The target is a putative restriction endonuclease domain-containing protein from Actinoplanes, possibly a single domain of it, with this sequence: MTFNHVVFDHVPPWTEDEYLALDETTSLVELVRGALWVSPSPNDGFHQEVLGQLVGVLRTAAANTEFEAVGRVNARLAPDTITNPDFVVATKAGRGTLVVDAANIRLIGEITTPDSALIDRSFKPHLYAAAGIEWFLLVELDYATYSAALRLHRLATDHYVKHAAAKPGQSLKLDDPFSCEIDAAALVRT

The site combines a strand and its adjoining loop, target R33 to P40, with a largely helical stretch, target A117 to A129, and the nearby target D158 to Y160. The binder is a 66-residue minibinder that begins without a reliably placed binding mode. Its starting sequence is: MKIIFSSNEQYKEFINDLHKYEKKYKEEQDEKIISIVEAMYEKAKEKEFKNFEFDLDKNEIKEIKN

This is the structural model for those sequences.
């Protein structure tokens, strides 16, 4: 049974168990309030390069702490809501972890592409704020210049407020949950 | 991008959530996509869809029959 056949023959709403049983595909599939969100998986080299560099920087800074920096993982925000953020900084995200609870996520991140920018900037932050995640890091890619900008947001009650930013060529400093300097130029070096 | 809704109510929740926080992220928001989603909402609210697919790239709604 192919992915498309399973998805379109199934009667929503989807349970977490049904969602997690889906086969891996070329599509990114997220569960949002019982609905399936299906989008092209980012597979271009630029997005993958930035993700790898950023997770590497975060993982190095997290060494000797209780936190792990991981790439794409299932983030359980609510019983009916599981997203696939580009990266997270979390506890209890070790090897073999299929789903990370929002309570264990300190920082959640998205690397935008032209196709995903509205959802990443507008709707997903609302889900993350409602789940109580302290930090939201948005990485904005410019495909005309192959550059990256960073925007760090902090949770203020029930929404995010801008905390820090780095334009291409600048660095962004993270102090919580650990000290980390993220050089935007280093993420995009060729 | 496609969103597969199980009901018009699930769709309305999506639109309401987007609107609820719109002002806080408005300067970075693409108003075009929000306007398209709202227009498709108006098309769907007068029908009793149980399951439907919303294709954001094609701006199309398809009813999914069991």
């Amino acid at each position: 049974m192919t992915f498309n056949h399973v998805v379109f023959d199934h009667v929503p709403p989807w349970t977490e168990d049904e969602y997690l049983a889906l086969d891996e595909t070329t599509s990114l599939v997220e569960l949002v309030r019982g609905a399936l969100w299906v989008s092209p998986s980012p597979n271009d080299g630029f997005h993958q390069e930035v993700l790898g560099q950023l997770v590497g920087v975060l993982r190095t800074a997290a060494a000797n702490t209780e936190f792990e920096a991981v790439g794409r993982v299932n983030a359980r925000l609510a019983p009916d809501t599981i997203t696939n953020p580009d990266f997270v900084v979390a506890t209890k995200a070790g090897r073999g972890t299929l789903v990370v609870d929002a309570a264990n996520i300190r920082l959640i991140g998205e690397i935008t592409t032209p196709d995903s920018a509205l959802i990443d900037r507008s709707f997903k932050p609302h889900l993350y704020a409602a789940a109580g995640i302290e930090w939201f890091l948005l990485v904005e890619l410019d495909y005309a210049t192959y550059s990256a900008a960073l925007r760090l947001h902090r949770l203020a009650t029930d929404h995010y407020v801008k905390h820090a930013a780095a334009k291409p060529g600048q660095s962004l400093k993270l102090d919580d949950p650990f000290s980390c300097e993220i050089d935007a130029a280093a993420l995009v070096r060729t | 991008m496609k969103i597969i809704f199980s009901s018009n109510e699930q769709y309305k929740e999506f639109i309401n959530d987007l609107h609820k926080y719109e002002k806080k992220y408005k300067e970075e928001q693409d108003e075009k996509i929000i306007s398209i989603v709202e227009a498709m909402y108006e098309k769907a609210k007068e029908k009793e869809f149980k399951n439907f697919e919303f294709d954001l790239d094609k701006n199309e709604i398809k009813e999914i029959k069991n």

All structures and effects on binding are computed rather than measured, and may be mistaken. Each variant is compared with the parent, meaning the best design so far. Residues belong to the binder unless identified as the target's.

With I4V/Q10N/L18E in place, the target is predicted to be engaged less well than by the parent. The replacements shorten side chains in the first strand and first helix and exchange a helical leucine for an acid. Neither design has a dependable placement, so contacts cannot explain the loss, and the parent is retained.

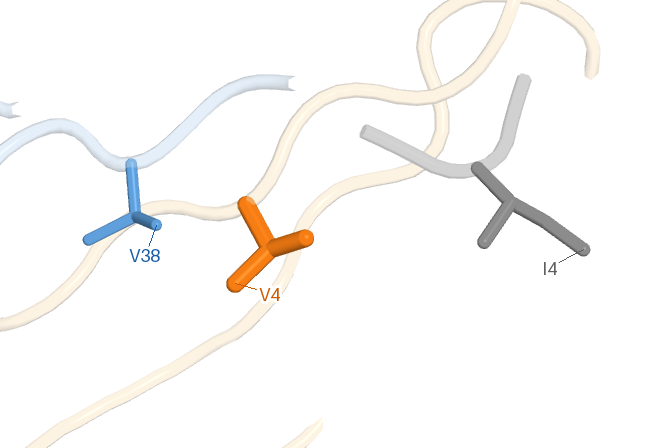
I4V near target V38, with the old binder laid onto the new pose, the old side chain in gray, the new one in orange and the target residue in blue. Only one of the repeated predictions is pictured each time, with dashes for its possible hydrogen bonds; the text goes by what most predictions agree on, which may be fewer bonds.

As a result of E13W, predicted affinity holds about level. The large indole that replaces a carboxylate on the first helix finds no consistent partner on the target. The replacement is not kept.

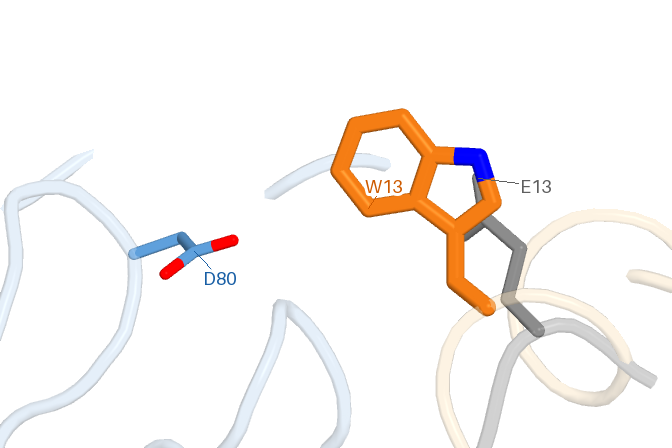
E13W and target D80, with the old binder laid onto the new pose.

The I4M/F14Y pair is roughly neutral with respect to computed affinity. It makes a hydrophobic side chain in the first strand more flexible and adds a hydroxyl to a ring on the first helix. The binding mode remains uncertain and the parent stands.

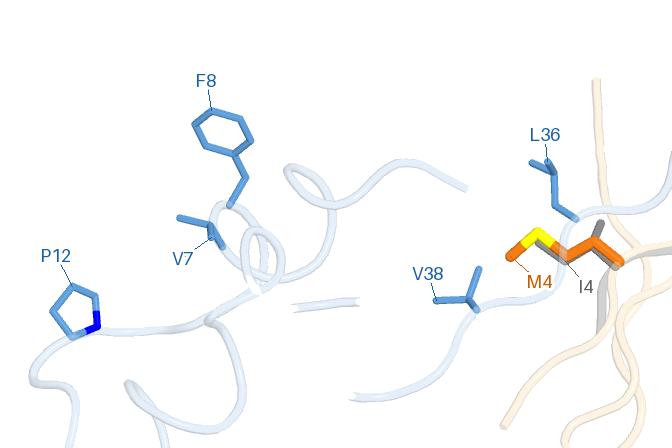
I4M with target V7, F8, P12, L36 and V38.

In the model, D17E makes little difference to binding. The acid on the first helix gains a methylene of reach, but this alone does not settle the binder on the target, and the parent is unchanged.

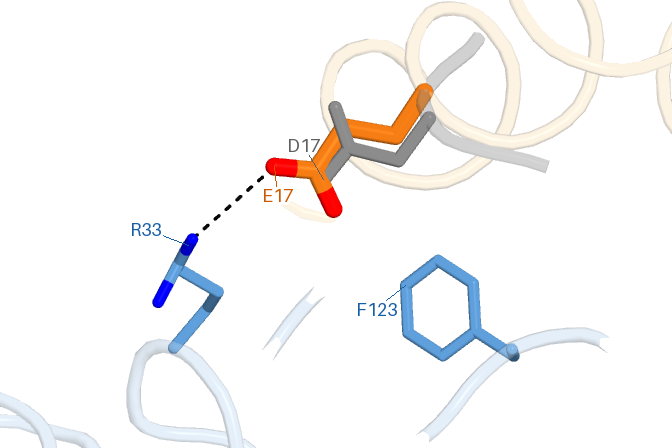
D17E with target R33 and F123.

Put simply, S6N/E28L is expected to leave the binder holding the target about as before. It exchanges one polar loop residue for another and places a leucine on the second helix. No trustworthy interface emerges, and neither replacement is retained.

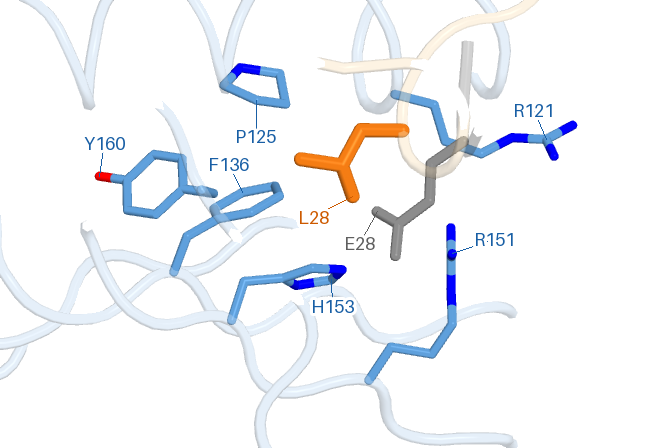
E28L with target R121, P125, F136, R151, H153 and Y160, the old binder being laid onto the new pose.

With N51P in place, modelled engagement is about as good as the parent's. Proline restricts the backbone of this loop, but the binder's placement is still unresolved. The starting design remains the parent.

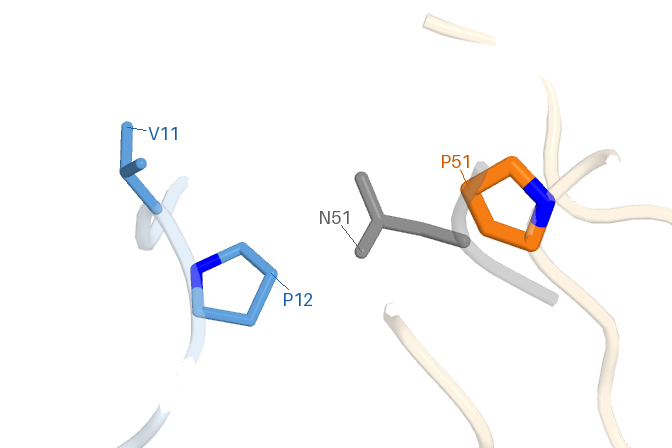
N51P with target V11 and P12.

As a result of D17E/Y21A/E27H, predicted affinity increases, and a defined interface appears. On the first helix, E17 forms a salt bridge with target R33, lies against target F123 and hydrogen-bonds to target H126, while A21 nestles against target S122 and H126. In the following loop, H27 rests on target R121 and hydrogen-bonds to its backbone. The small alanine may let the helices approach more closely than tyrosine allows. Because D17E alone is neutral, the gain appears to need at least one of the other replacements, although their shares cannot be separated. All three are carried forward.

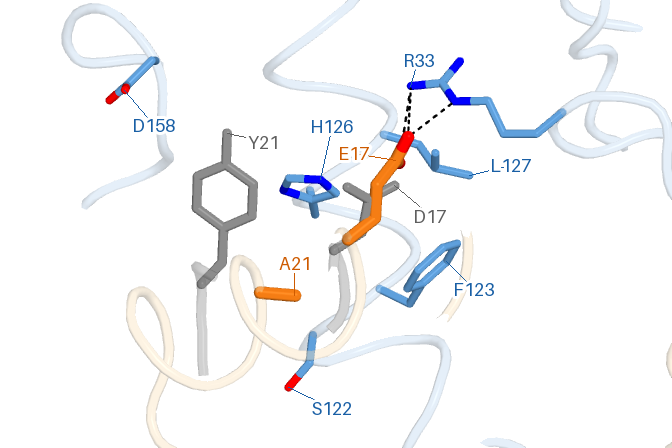
D17E and Y21A with target R33, S122, F123, H126, L127 and D158.

The F14R/E17M/E53M combination greatly reduces computed affinity, and the defined binding mode is lost. In the parent, F14 sits against target W37 and F123, spanning the strand and helical parts of the site. Arginine brings a charge to this aromatic patch, while methionine at 17 cannot reproduce the salt bridge to target R33. Either change could account for the loss. E53, on the second strand, only grazes target F8 and seems a less likely cause. The parent is retained.

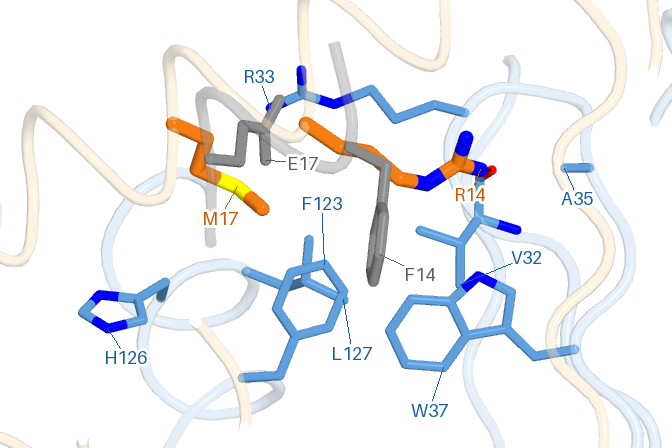
E17M and F14R with target V32, R33, A35, W37, F123, H126 and L127.

By prediction, A21P is a large loss for binding. The parent's alanine fits against target S122 and H126, whereas the variant can no longer be placed reliably. Proline lacks the amide hydrogen needed for helical hydrogen bonding and probably distorts the first helix where it meets the target. A21 stays.

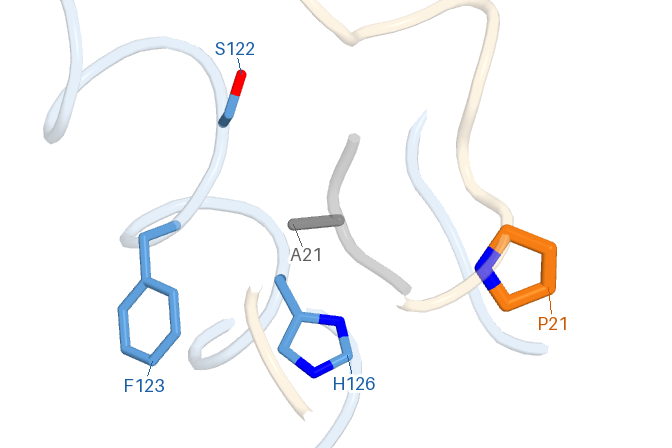
A21P with target S122, F123 and H126, the variant being laid onto the earlier design's pose.

In short, I3V/E13N is expected to make the binder hold less tightly. In the first strand, valine still contacts target W37. N13, however, gives up the glutamate's salt bridge and most of its packing with target R33, which plausibly outweighs relief from the like charge of target D80. Elsewhere, K24 trades its salt bridge with target D158 for a hydrogen bond to target H126, and other packing shifts, so the loss cannot be assigned to one position. The variant is set aside.

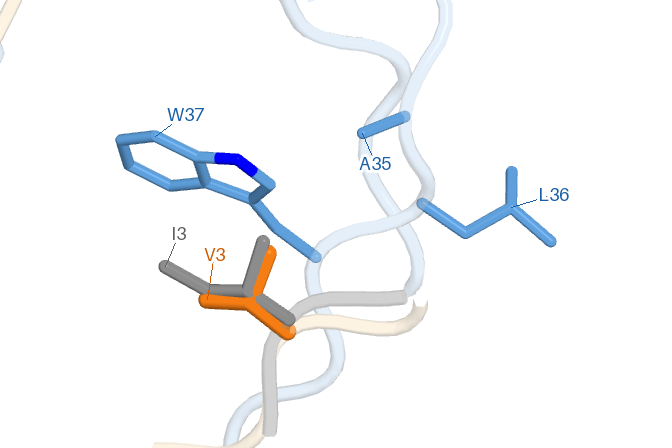
I3V with target A35, L36 and W37.

With N8V in place, the target is predicted to be engaged better than by the parent. Neither asparagine nor valine at this first-helix position touches the target consistently, so the contacts do not explain the gain. V8 is carried forward.

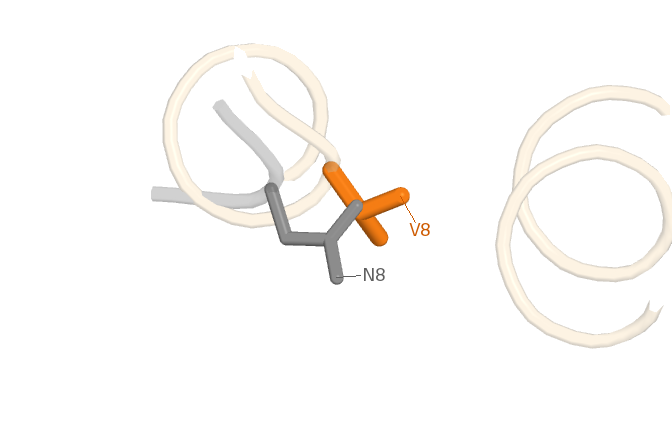
N8V, with no target residue close enough to be drawn.

As a result of K20E, modelled affinity rises. The lysine on the first helix lies against target H126, whereas the glutamate only brushes it, and nearby E17 gains packing against target R33. The benefit may come from this adjustment or from the charge reversal, since E20 itself makes no new contact. This variant becomes the parent.

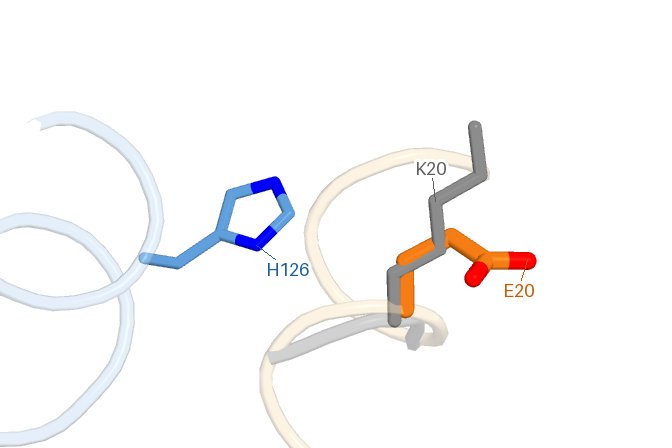
K20E with target H126.

The F5L/D30N pair sharply reduces predicted affinity. In the first strand, leucine loses most of the contact that the F5 ring makes with target A35. On the second helix, N30 keeps the packing against target L118 and adds a hydrogen bond to target S122, while A21 gains contact with target F123. Poorer coverage of the target strand is therefore the more apparent cause, although neither replacement is tested alone. Neither is kept.

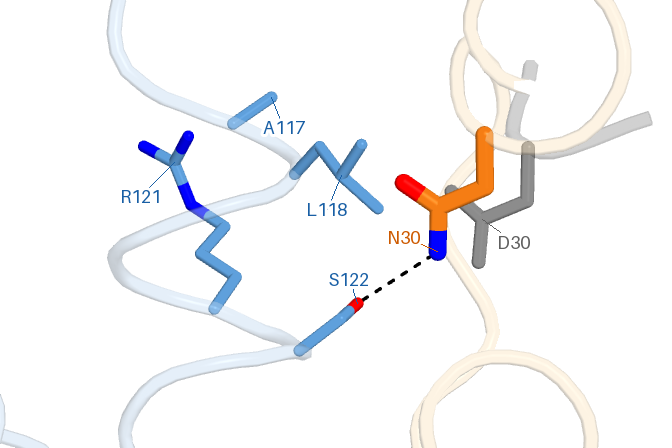
D30N with target A117, L118, R121 and S122.

On the computed evidence, Y25E is a loss for binding. From the loop between the helices, the tyrosine lies across target S122, P125, H126, H159 and Y160 and hydrogen-bonds to the backbone of target Y160, while its own backbone bonds to target S122. Glutamate maintains none of these interactions, presumably because it lacks the ring's breadth and reach. Y25 is retained.

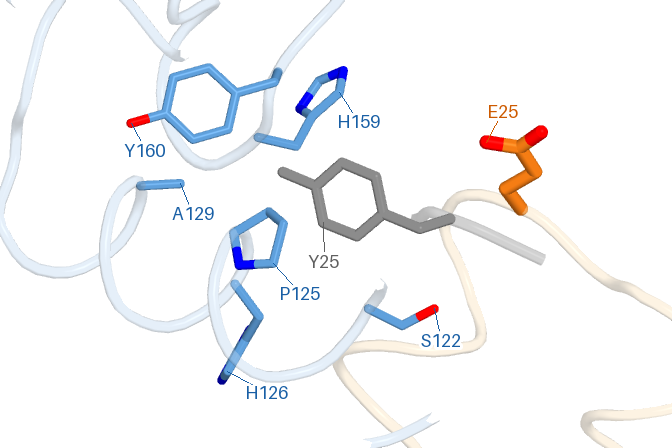
Y25E with target S122, P125, H126, A129, H159 and Y160.

Put simply, I3P/I33V is predicted to make the binder hold far less tightly. P3 still meets target W37, V33 on the second helix still meets target L118, and D30 gains a hydrogen bond to target S122, so these contacts do not account for the drop. One possibility is that proline deforms the first strand, which runs alongside the target's strand. The parent stands.

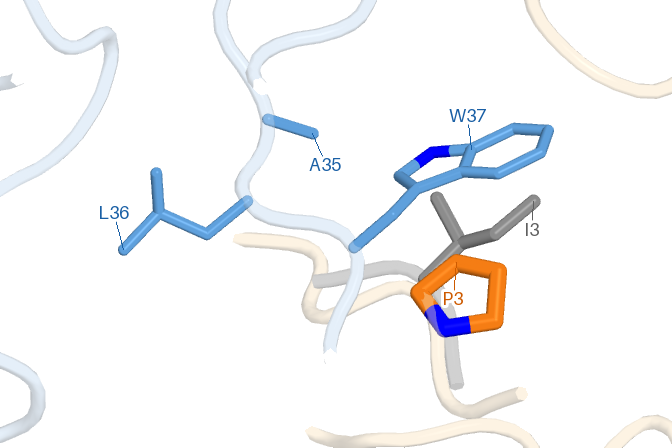
I3P with target A35, L36 and W37.

With E22H/L56F in place, modelled engagement improves on the parent's. Position 22, on the first helix, has no persistent target contact before or after. Loop residue 56 rests against target I119 in both designs, and the larger phenylalanine may cover that hydrophobic side chain more fully, although its contribution is not isolated. Both replacements are carried forward.

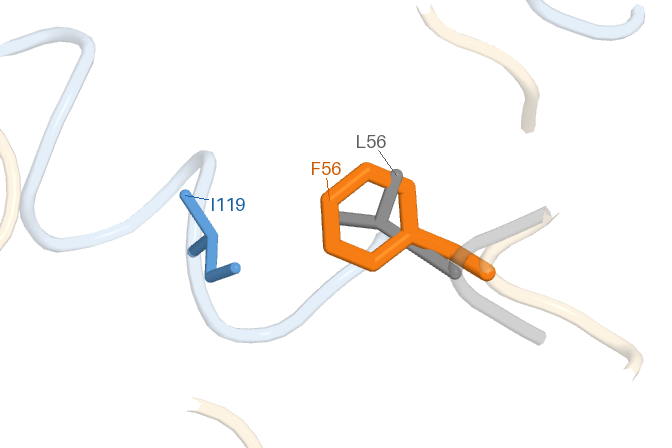
L56F with target I119.

As a result of E20S/H27L/I33W, predicted affinity falls steeply. S20, like the glutamate, only skims target H126. H27 by now makes just a glancing contact with target S122, which leucine loses. W33 reaches target I119 from a position that has no stable contact in this parent, while A21 loses its packing against target S122. The bulky indole may wedge the helices apart, but the other replacements could also contribute. The variant is not kept.

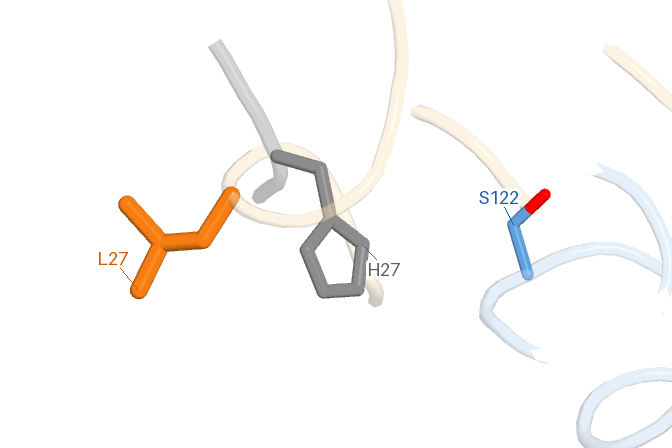
H27L with target S122.

The best design overall carries N8V/D17E/K20E/Y21A/E22H/E27H/L56F. It is predicted to bind far better than the starting design, through a confidently modelled interface, and has this sequence: MKIIFSSVEQYKEFINELHEAHKKYKHEQDEKIISIVEAMYEKAKEKEFKNFEFDFDKNEIKEIKN

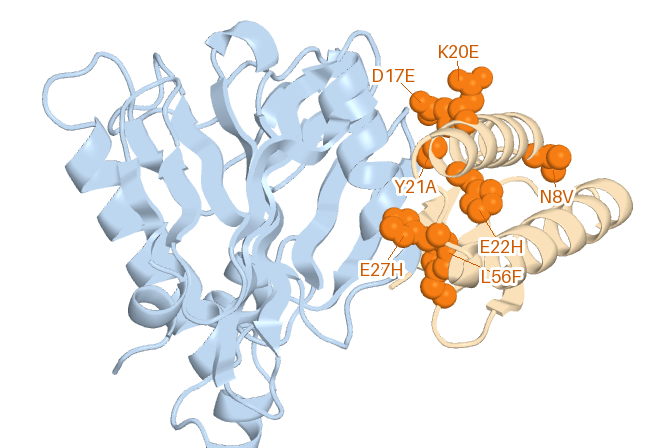
The whole final complex, with the target in pale blue, the binder in pale orange and side chains that differ from the start as orange spheres.

The predictions favor a binder that engages the target's strand and helical surface together. Along the strand, the backbones of K2 and I4 pair with target V38 and L36, M1 and I3 cover target W37, and F5 covers target A35. The amide of Q10 hydrogen-bonds to the backbone of target R33 and G34. Hydrophobic side chains fill the center, with F14 against target W37 and F123, L18 against target I119 and F123, and F56 against target I119.

Around this center, the favored design has a glutamate at 17 that reaches target R33 and H126, a small, helix-compatible residue at 21, and a tyrosine at 25 spanning the target helix and target H159 and Y160. K24 supplies a positive charge for target D158, while Q29 and D30 lie against target L118. Valine at 8 and glutamate at 20 are each preferred despite little or no direct contact. The predictions argue against proline at 21 and against exchanging the ring at 25 for an acid. Less certainly, because these changes are seen only in combination, they also disfavor proline in the pairing strand, charge at 14 or 18, a smaller side chain at 5, tryptophan at 33, and removal of the acids that face target R33.